The target is a tail assembly chaperone from Nocardia, or possibly one domain of it. The binding site consists mainly of strands and their adjoining loops, with a helix at one edge. Structures were modelled, and each verdict on whether a mutation strengthened, weakened or maintained binding came from computation, not measurement.

Target sequence: MTARRLSIKDFEEQALAALGQPPGYTLVLDDDAGEIHIPHPLLVADERLAEIEAVQTGSDLDRDTVTDPDTGAQHSIPATPAAIGGVAAEPTQVRLARAVLGRADHETFLAHGGKSAHVALAWEAMAAEVKAAAPKPSR

Starting design, an 83-residue minibinder: GGGSGGSFDPEEFMRDLEELEQLPQDLYDVDPKEDPKKFDEANVKYLKQRIKVLKKVKPSPRLEERLKEAEQYLKEAEERLAQ

Predicted complex (target, then binder):
């Protein structure tokens, strides 16, 4: 049996078709302000996906190091207050929307009344459908 | 064994670290300007857990500063919630 051969683009199209999903959402801004695109998780480059995951886990935030009294190992724990580079961190939904849209599109989105929570919700909904469609590990 | 001692429990400590990692998720999702009460309710839970962990780890002058800071933040959050 010969392995299946697909271009990367063809694979992405087939994967989205199997989910019944578009390649993301295009948000049309009022009054000729343009469009912004919320990409589908399957179409996001690895580097941007890593940035998104860092926000979701909080690993983009400042952390403190403490020493395990039993083993001497170093542990990383969240800082208080939540900060990035010593500056108070914006809410997770804001940071997630920025990572998903990119800085420029996020700024434009907010300037036209957009809410970061809606971008976060859209991203999470698409990601959840991908997870639900994937084969689950079984015994 | 029937060993005695108020001693360190490594498995409990690791669970405490895991909970400390998870609690900020409730905090990070709340804008303190829009819902200060919900923020402080999550903040109190987080700060109590952070203090619990900080009291179990190896002491240092830096740790003492962090502990005092967390205790002050906790006092302030609880005072705001009591209003």
């Amino acid at each position: 049996m010969t392995a299946r051969r697909l271009s990367i683009k063809d694979f992405e199209e087939q994967a989205l078709a199997a989910l019944g999903q578009p390649p993301g959402y295009t948000l049309v801004l009022d009054d000729d302000a343009g469009e912004i695109h919320i990409p589908h998780p399957l179409l996001v480059a690895d580097e941007r996906l890593a940035e998104i995951e860092a926000v979701q886990t909080g690993s983009d935030l400042d952390r403190d190091t403490v020493t395990d009294p039993d083993t001497g190992a170093q542990h990383s724990i969240p800082a208080t207050p939540a900060a990035i580079g010593g500056v108070a961190a914006e809410p997770t939904q804001v940071r997630l929307a920025r990572a998903v849209l990119g800085r420029a599109d996020h700024e434009t989105f907010l300037a036209h009344g957009g809410k970061s929570a809606h971008v976060a919700l859209a991203w999470e909904a698409m990601a959840a459908e991908v997870k639900a469609a994937a084969p689950k590990p079984s015994r | 064994g029937g060993g005695s001692g108020g001693s360190f429990d490594p498995e409990e400590f690791m669970r405490d670290l895991e909970e400390l990692e998870q609690l900020p998720q409730d905090l990070y999702d709340v804008d303190p300007k829009e819902d200060p009460k919900k923020f402080d309710e999550a903040n109190v839970k987080y700060l109590k857990q952070r203090i619990k962990v900080l009291k179990k780890v190896k002491p240092s002058p830096r740790l003492e500063e962090r502990l005092k800071e967390a205790e002050q933040y906790l006092k302030e959050a609880e005072e705001r919630l009591a209003q």

In the starting model, the binder's first helix lay along target His75, Ile77 and Pro78 and reached Leu61 and Thr92. Its second helix met target Pro78 to Thr80, the following loop ran beside Thr67, and the third helix faced Asp64. Each trial mutated the incumbent, the best binder up to that point, and was compared with it.

## Trial 1: F8W, E21A

Binder Phe8 rested against target Pro69 and Asp70, and binder Glu21, in the first helix, formed a salt bridge with target Arg63. Together the mutations were predicted to be very harmful, and the start was retained. No reliable binding mode emerged. Alanine cannot pair with arginine, and tryptophan may have been too bulky, but the two effects could not be separated.

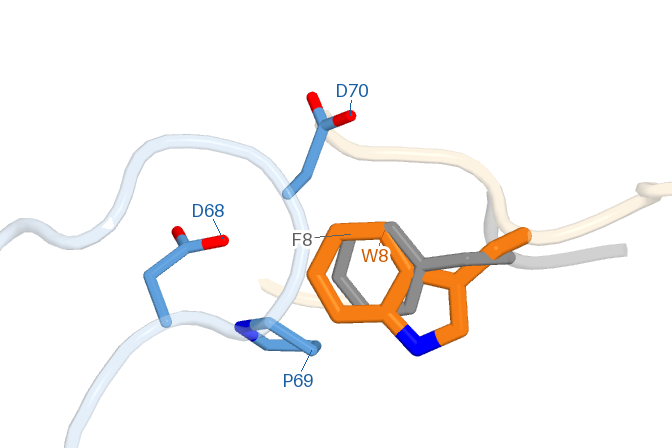
F8W near target Asp68, Pro69 and Asp70, overlaid on the earlier pose, with the old side chain gray, the new one orange and target residues blue. Throughout, dashed lines are the polar contacts of just the one model drawn; the text follows the consensus of the predictions, so the two can differ.

## Trial 2: E21D, Y28S, V57L

Besides shortening the partner of target Arg63, this trial replaced binder Tyr28, which touched target Leu61 and Ala82 and shared a backbone hydrogen bond with Thr92. It also enlarged binder Val57, a loop residue against target Val66. The variant underperformed badly in silico and could not be placed with confidence. Aspartate may fall short of the arginine, while serine offers little of a ring's nonpolar surface.

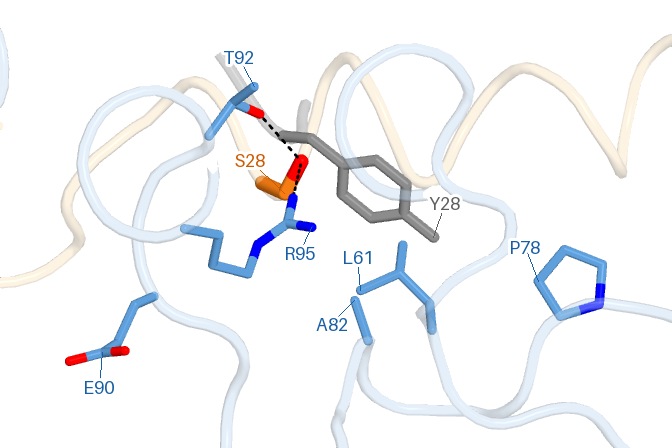
Y28S among target Leu61, Pro78, Ala82, Glu90, Thr92 and Arg95.

## Trial 3: V57I, R62H

Binder Val57 sat against target Val66, while Arg62, in the binder's third helix, only grazed target Asp64 and Thr65. Conservative as V57I looks, the pair was predicted to be highly harmful. The modelled complex became uncertain. Position 57 may lack room for another carbon, or mostly neutral histidine may be a poor substitute for arginine beside an aspartate.

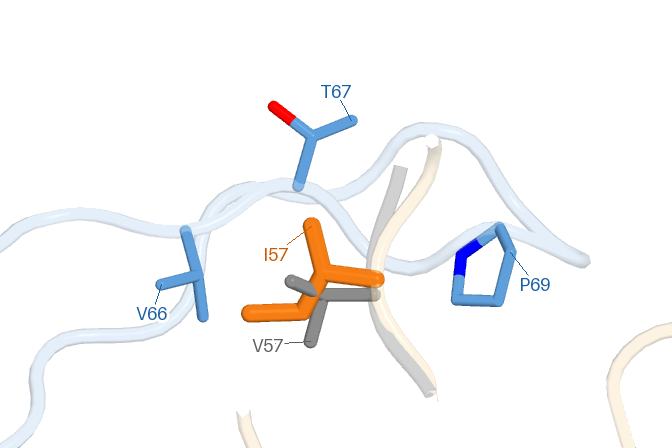
V57I beside target Val66, Thr67 and Pro69, overlaid on the earlier pose.

## Trial 4: L20I, E21Y, D29E

All three mutations lay in the binder's first helix. Leu20 covered target Ile77 and Pro78, Glu21 paired with target Arg63, and Asp29 brushed target Thr92. This combination greatly underperformed the incumbent in silico, yielding no dependable pose. The lost negative charge is one plausible cause, and isoleucine's branching close to the helix backbone is another.

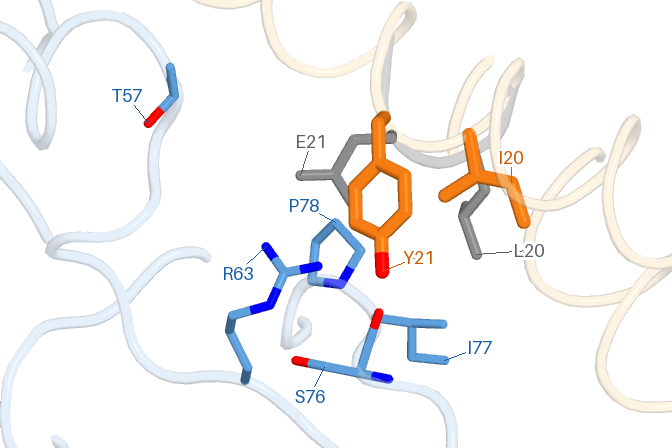
E21Y and L20I with target Thr57, Arg63, Ser76, Ile77 and Pro78, overlaid on the earlier pose.

## Trial 5: L20E, D31N

Binder Leu20, lying on target Ile77 and Pro78, became acidic, while binder Asp31, a loop residue just reaching target Pro91, became neutral. The predicted effect was severely harmful, and the start remained the incumbent. No trustworthy complex was found. Burying a carboxylate against nonpolar side chains is costly, making L20E the likelier cause, although it was not tested alone.

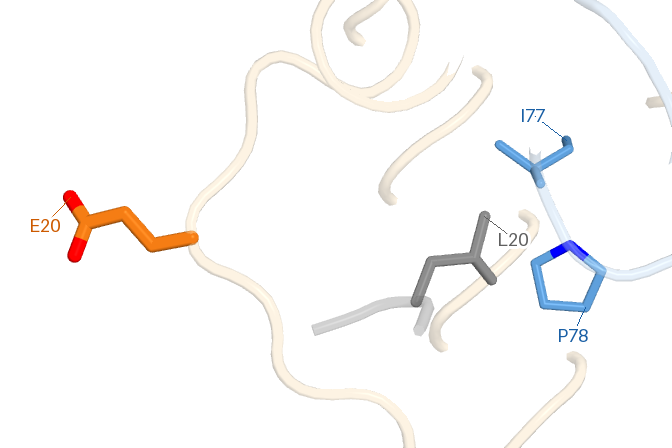
L20E against target Ile77 and Pro78, overlaid on the earlier pose.

## Trial 6: Y46T

Tyr46, in the binder's second helix, hydrogen-bonded to the backbone of target Pro78 and Ala79 and leaned on Pro78 and Thr80. Threonine outperformed it in silico, and the variant became the incumbent.

Thr46 hardly reached target Thr80, and binder Leu20 lost contact with target Pro78, though binder Tyr28 gained another hydrogen bond to target Thr92. These contacts do not readily explain the gain, but tyrosine's hydrogen bonds were evidently dispensable in the model.

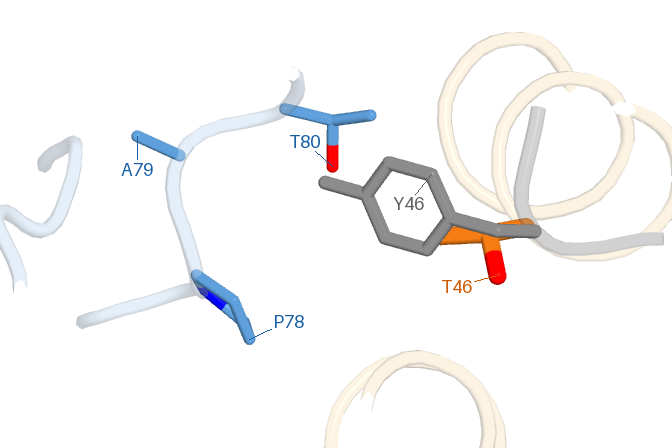
Y46T beside target Pro78, Ala79 and Thr80.

## Trial 7: Y28M, F39Y

Binder Tyr28 now touched target Leu61 and hydrogen-bonded to Thr92. Phe39, in the binder's second helix, had no lasting target contact. The pair was predicted to be harmless but brought no advantage and was not kept.

Met28 lay against target Ala82 and Ala89 and preserved the backbone-to-backbone bond with Thr92, while Tyr39 stayed clear of the target. A flexible nonpolar chain could apparently stand in for the ring at position 28.

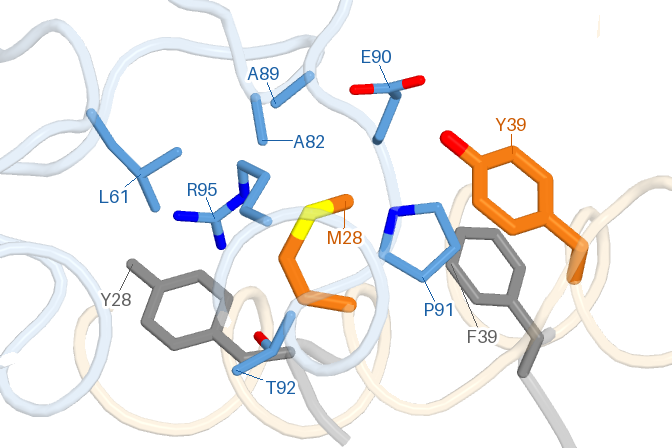
Y28M and F39Y, with target Leu61, Ala82, Ala89, Glu90, Pro91, Thr92 and Arg95.

## Trial 8: D29Y, K56S

Both binder residues were peripheral, Asp29 skimming target Thr92 and Lys56, in the second helix, skimming target Pro69. The variant underperformed in silico and was dropped. Tyr29 found no stable partner, and Ser56 remained marginal to the same proline. Such small contact changes leave the decline unexplained.

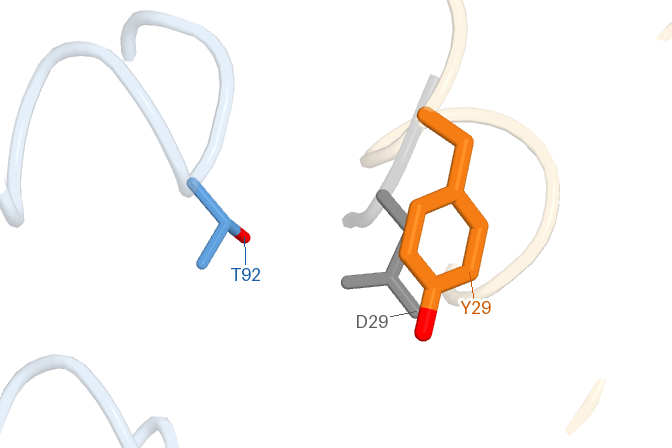
D29Y near target Thr92.

## Trial 9: F39Y, T46F, K58A

Binder Phe39 was away from the target, and Thr46 only just met target Thr80. Binder Lys58, in the loop after the second helix, lay against target Thr67 and shared a backbone hydrogen bond with it. The mutations were jointly predicted to be helpful, and all three entered the incumbent.

Phe46 covered target Pro78, Ala79 and Thr80, Tyr39 lightly touched Thr80 and Pro81, and Ala58 kept both interactions with Thr67, as a backbone bond needs no long side chain. Elsewhere, binder Leu20 regained target Pro78, and binder Tyr28 and Asp29 bonded to the backbone of target Ala79 and Gln93, respectively. Nonpolar packing by Phe46 is an attractive explanation, but its contribution was not isolated.

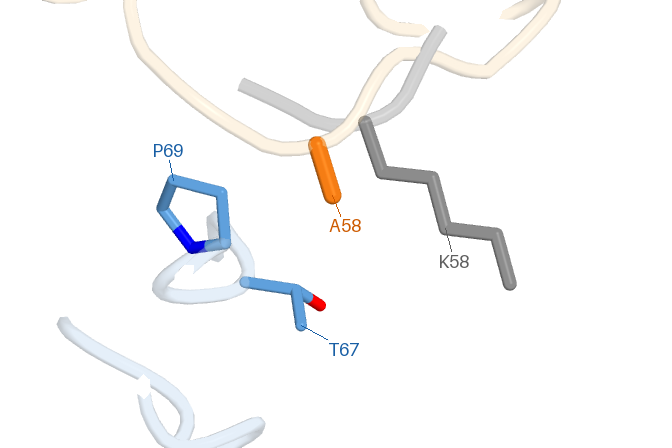
K58A beside target Thr67 and Pro69.

## Trial 10: F8H, V57A, L63M

Binder Phe8 contacted target Pro69 and Asp70, while binder Val57 and the third helix's Leu63 both met target Val66. In silico the variant performed on a par with the incumbent, which stayed in place.

His8 no longer engaged the target, but binder Phe13 shifted from target His75 toward Pro69, perhaps compensating. Ala57 and Met63 both kept contact with target Val66, suggesting that this patch accepts more than one nonpolar arrangement.

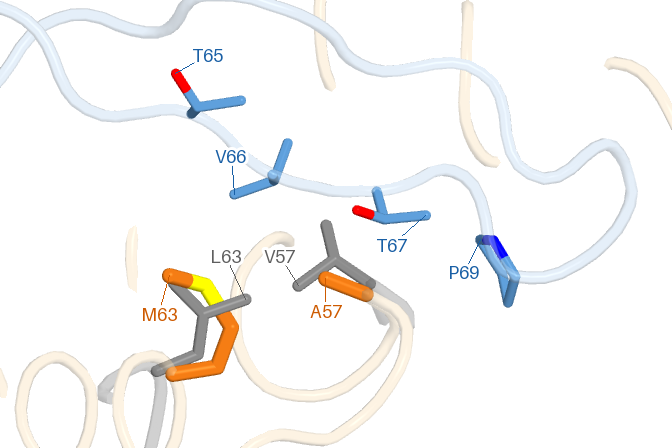
V57A and L63M around target Thr65, Val66, Thr67 and Pro69.

## Trial 11: P10V

Pro10, near the beginning of the binder's first helix, made only glancing contact with target Asp70. This single mutation was predicted to be very harmful, leaving no credible pose. So light a contact cannot easily account for that. Proline restricts the backbone and suits the first turn of a helix, so its role may have been structural.

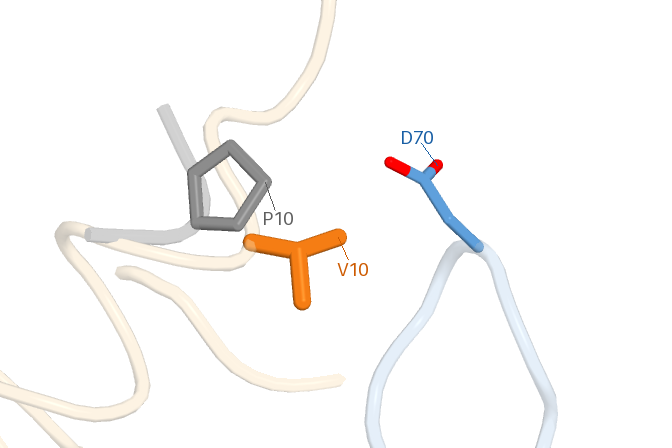
P10V near target Asp70.

## Trial 12: P24M, R62K

Pro24, in the binder's first helix, rested on target Pro78. Binder Arg62 by now formed a salt bridge with target Asp64 and a hydrogen bond to the backbone of Thr65. The variant underperformed by a wide margin in silico and was discarded.

Met24 kept target Pro78 and added Leu61, but Lys62 held neither of arginine's contacts. Binder Tyr28 and Asp29 also lost their bonds to target Ala79 and Gln93. Lysine retains the charge but lacks arginine's branched set of hydrogen-bond donors, which may have outweighed the extra packing.

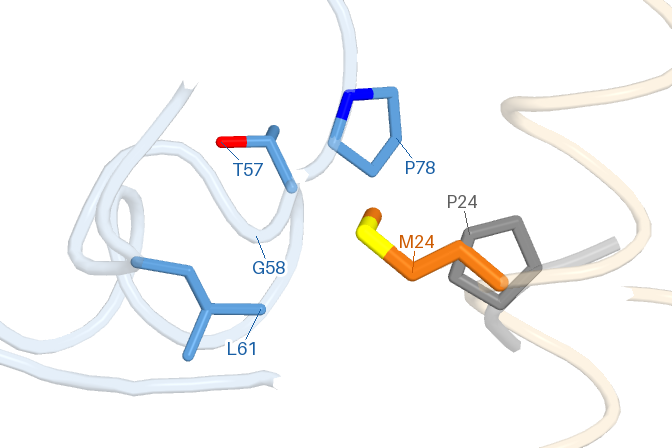
P24M among target Thr57, Gly58, Leu61 and Pro78.

## Trial 13: Y28K, L54Y

Binder Tyr28 contacted target Leu61 and Ala82 and bonded to the backbone of Ala79 and Thr92. Leu54, in the binder's second helix, lay at the fringe of target Val66 and Ile77. The mutations were predicted to be strongly harmful and were not adopted.

Lys28 merely brushed target Pro91 and Thr92. Tyr54 gained packing on Val66 and Ile77 and a hydrogen bond to Asp64, but binder Arg50 lost its bond to target Pro78, and binder Leu63 left target Val66. Charge probably suited the nonpolar patch at position 28 poorly, and the new ring may have displaced its neighbours.

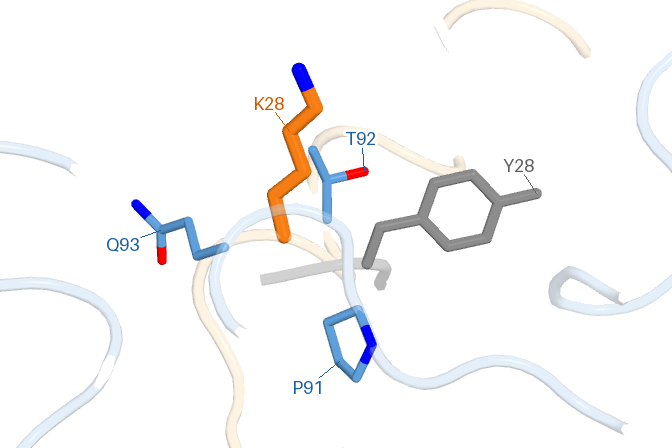
Y28K near target Pro91, Thr92 and Gln93, with the old binder overlaid on the new pose.

## Trial 14: F13I, E21K

In the binder's first helix, Phe13 lay against target Asp68 and His75, and Glu21 paired with target Arg63. Replacing both made the design underperform heavily in silico, with no convincing placement on the target. Lysine would be expected to repel the arginine, and isoleucine lacks a flat face to offer the histidine.

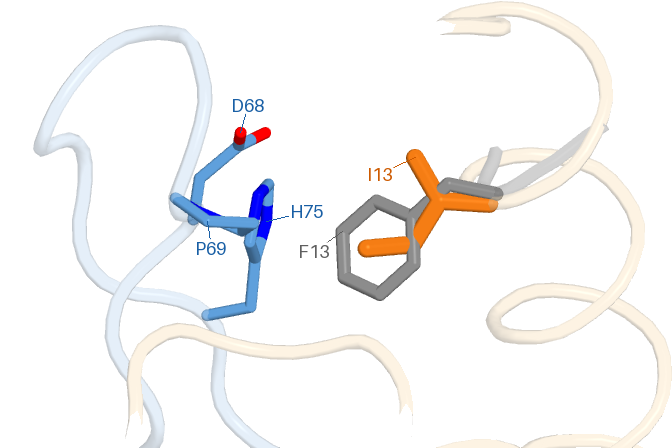
F13I beside target Asp68, Pro69 and His75, overlaid on the earlier pose.

## Trial 15: L17F, K56F, R66A

Binder Leu17, in the first helix, touched target His75, and Lys56 grazed target Pro69. Arg66, in the binder's third helix, formed a salt bridge with target Asp64. The set was predicted to be very harmful, and no well-defined complex resulted. Removing the salt bridge or crowding His75 with a ring could each have contributed.

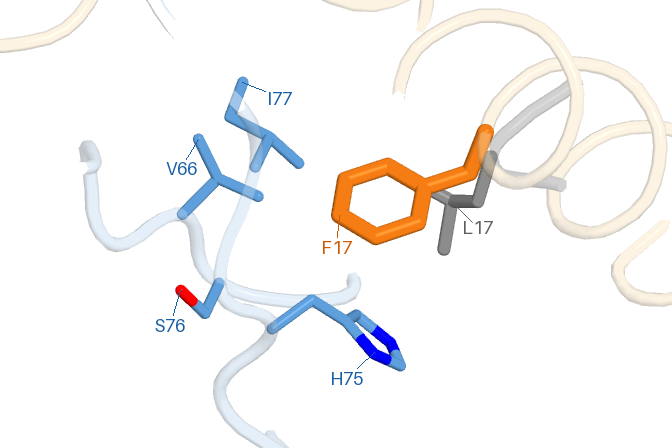
L17F with target Val66, His75, Ser76 and Ile77, overlaid on the earlier pose.

## Trial 16: G1A, Y39L

The binder's terminal Gly1 had no persistent target contact, and Tyr39 lightly touched target Thr80 and Pro81. The incumbent outperformed this variant in silico and was retained.

Neither new residue engaged the target. Binder Tyr73 gained contact with target Thr80 and Pro81, but binder Tyr28 lost target Ala82 and its bonds to Ala79 and Thr92. Tyr39 may therefore have supported that end of the interface indirectly, though G1A cannot be excluded.

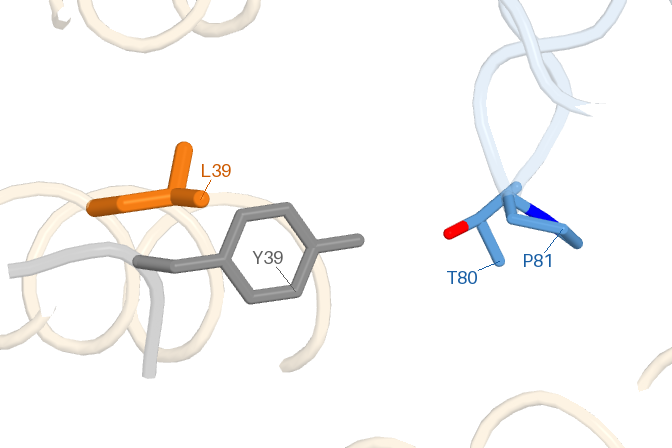
Y39L near target Thr80 and Pro81.

## Trial 17: P24M, Y28M

Binder Pro24 sat on target Pro78. One helical turn away, Tyr28 touched target Leu61 and Ala82 and bonded to the backbone of Ala79 and Thr92. The double mutant far outperformed the incumbent in silico and replaced it.

Met24 spanned target Leu61, Pro78 and Ala82. Met28 shared Leu61 and Ala82 and kept the Thr92 bond, giving up the one to Ala79. The two flexible chains probably covered this nonpolar patch better together, and removing a proline may have relaxed the helix. Neither was tested alone, but the result points toward R62K as the liability in trial 12.

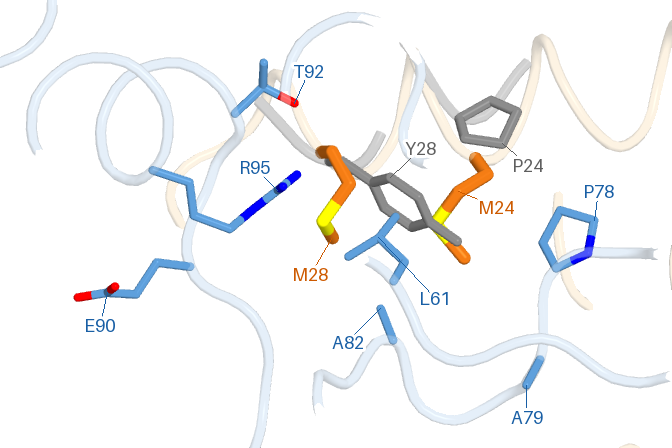
Y28M and P24M with target Leu61, Pro78, Ala79, Ala82, Glu90, Thr92 and Arg95.

## The resulting design

The best design came from trial 17 and carried P24M, Y28M, F39Y, Y46F and K58A relative to the start. It greatly outperformed the start in silico, with a confidently modelled interface.

Final sequence: GGGSGGSFDPEEFMRDLEELEQLMQDLMDVDPKEDPKKYDEANVKFLKQRIKVLKKVAPSPRLEERLKEAEQYLKEAEERLAQ

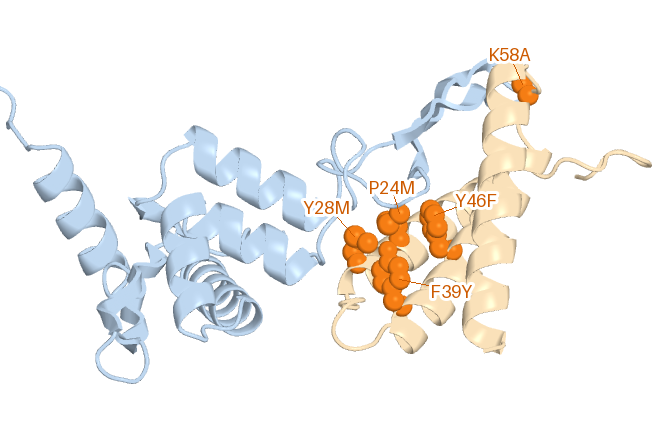
The whole final complex, with the target pale blue, the binder pale orange and side chains that differ from the start as orange spheres.

## What the target wants

The predictions favor nonpolar coverage of target Leu61, Ile77, Pro78 and Ala82, supplied by binder Leu20, the methionines at 24 and 28, and Phe46. Binder Phe13, Met14 and Leu17 gathered around target His75, and valine or alanine at binder position 57 suited target Val66.

Around that surface, the models favor complementary charges: binder Glu21 against target Arg63, and binder Arg50 and Arg66 against target Asp64, with Arg62 also worth keeping. Backbone hydrogen bonds joined binder positions 28 and 58 to target Thr92 and Thr67 and survived changes of side chain. Binder Arg50 also bonded to the backbone of target Pro78.

The predictions argue against charge at binder positions 20 and 28, larger residues at 57, and replacing Glu21 or Tyr39, although each was tested only alongside other mutations. The most direct warning concerned binder Pro10, where valine alone was predicted to be very harmful despite the proline's minimal contact with the target.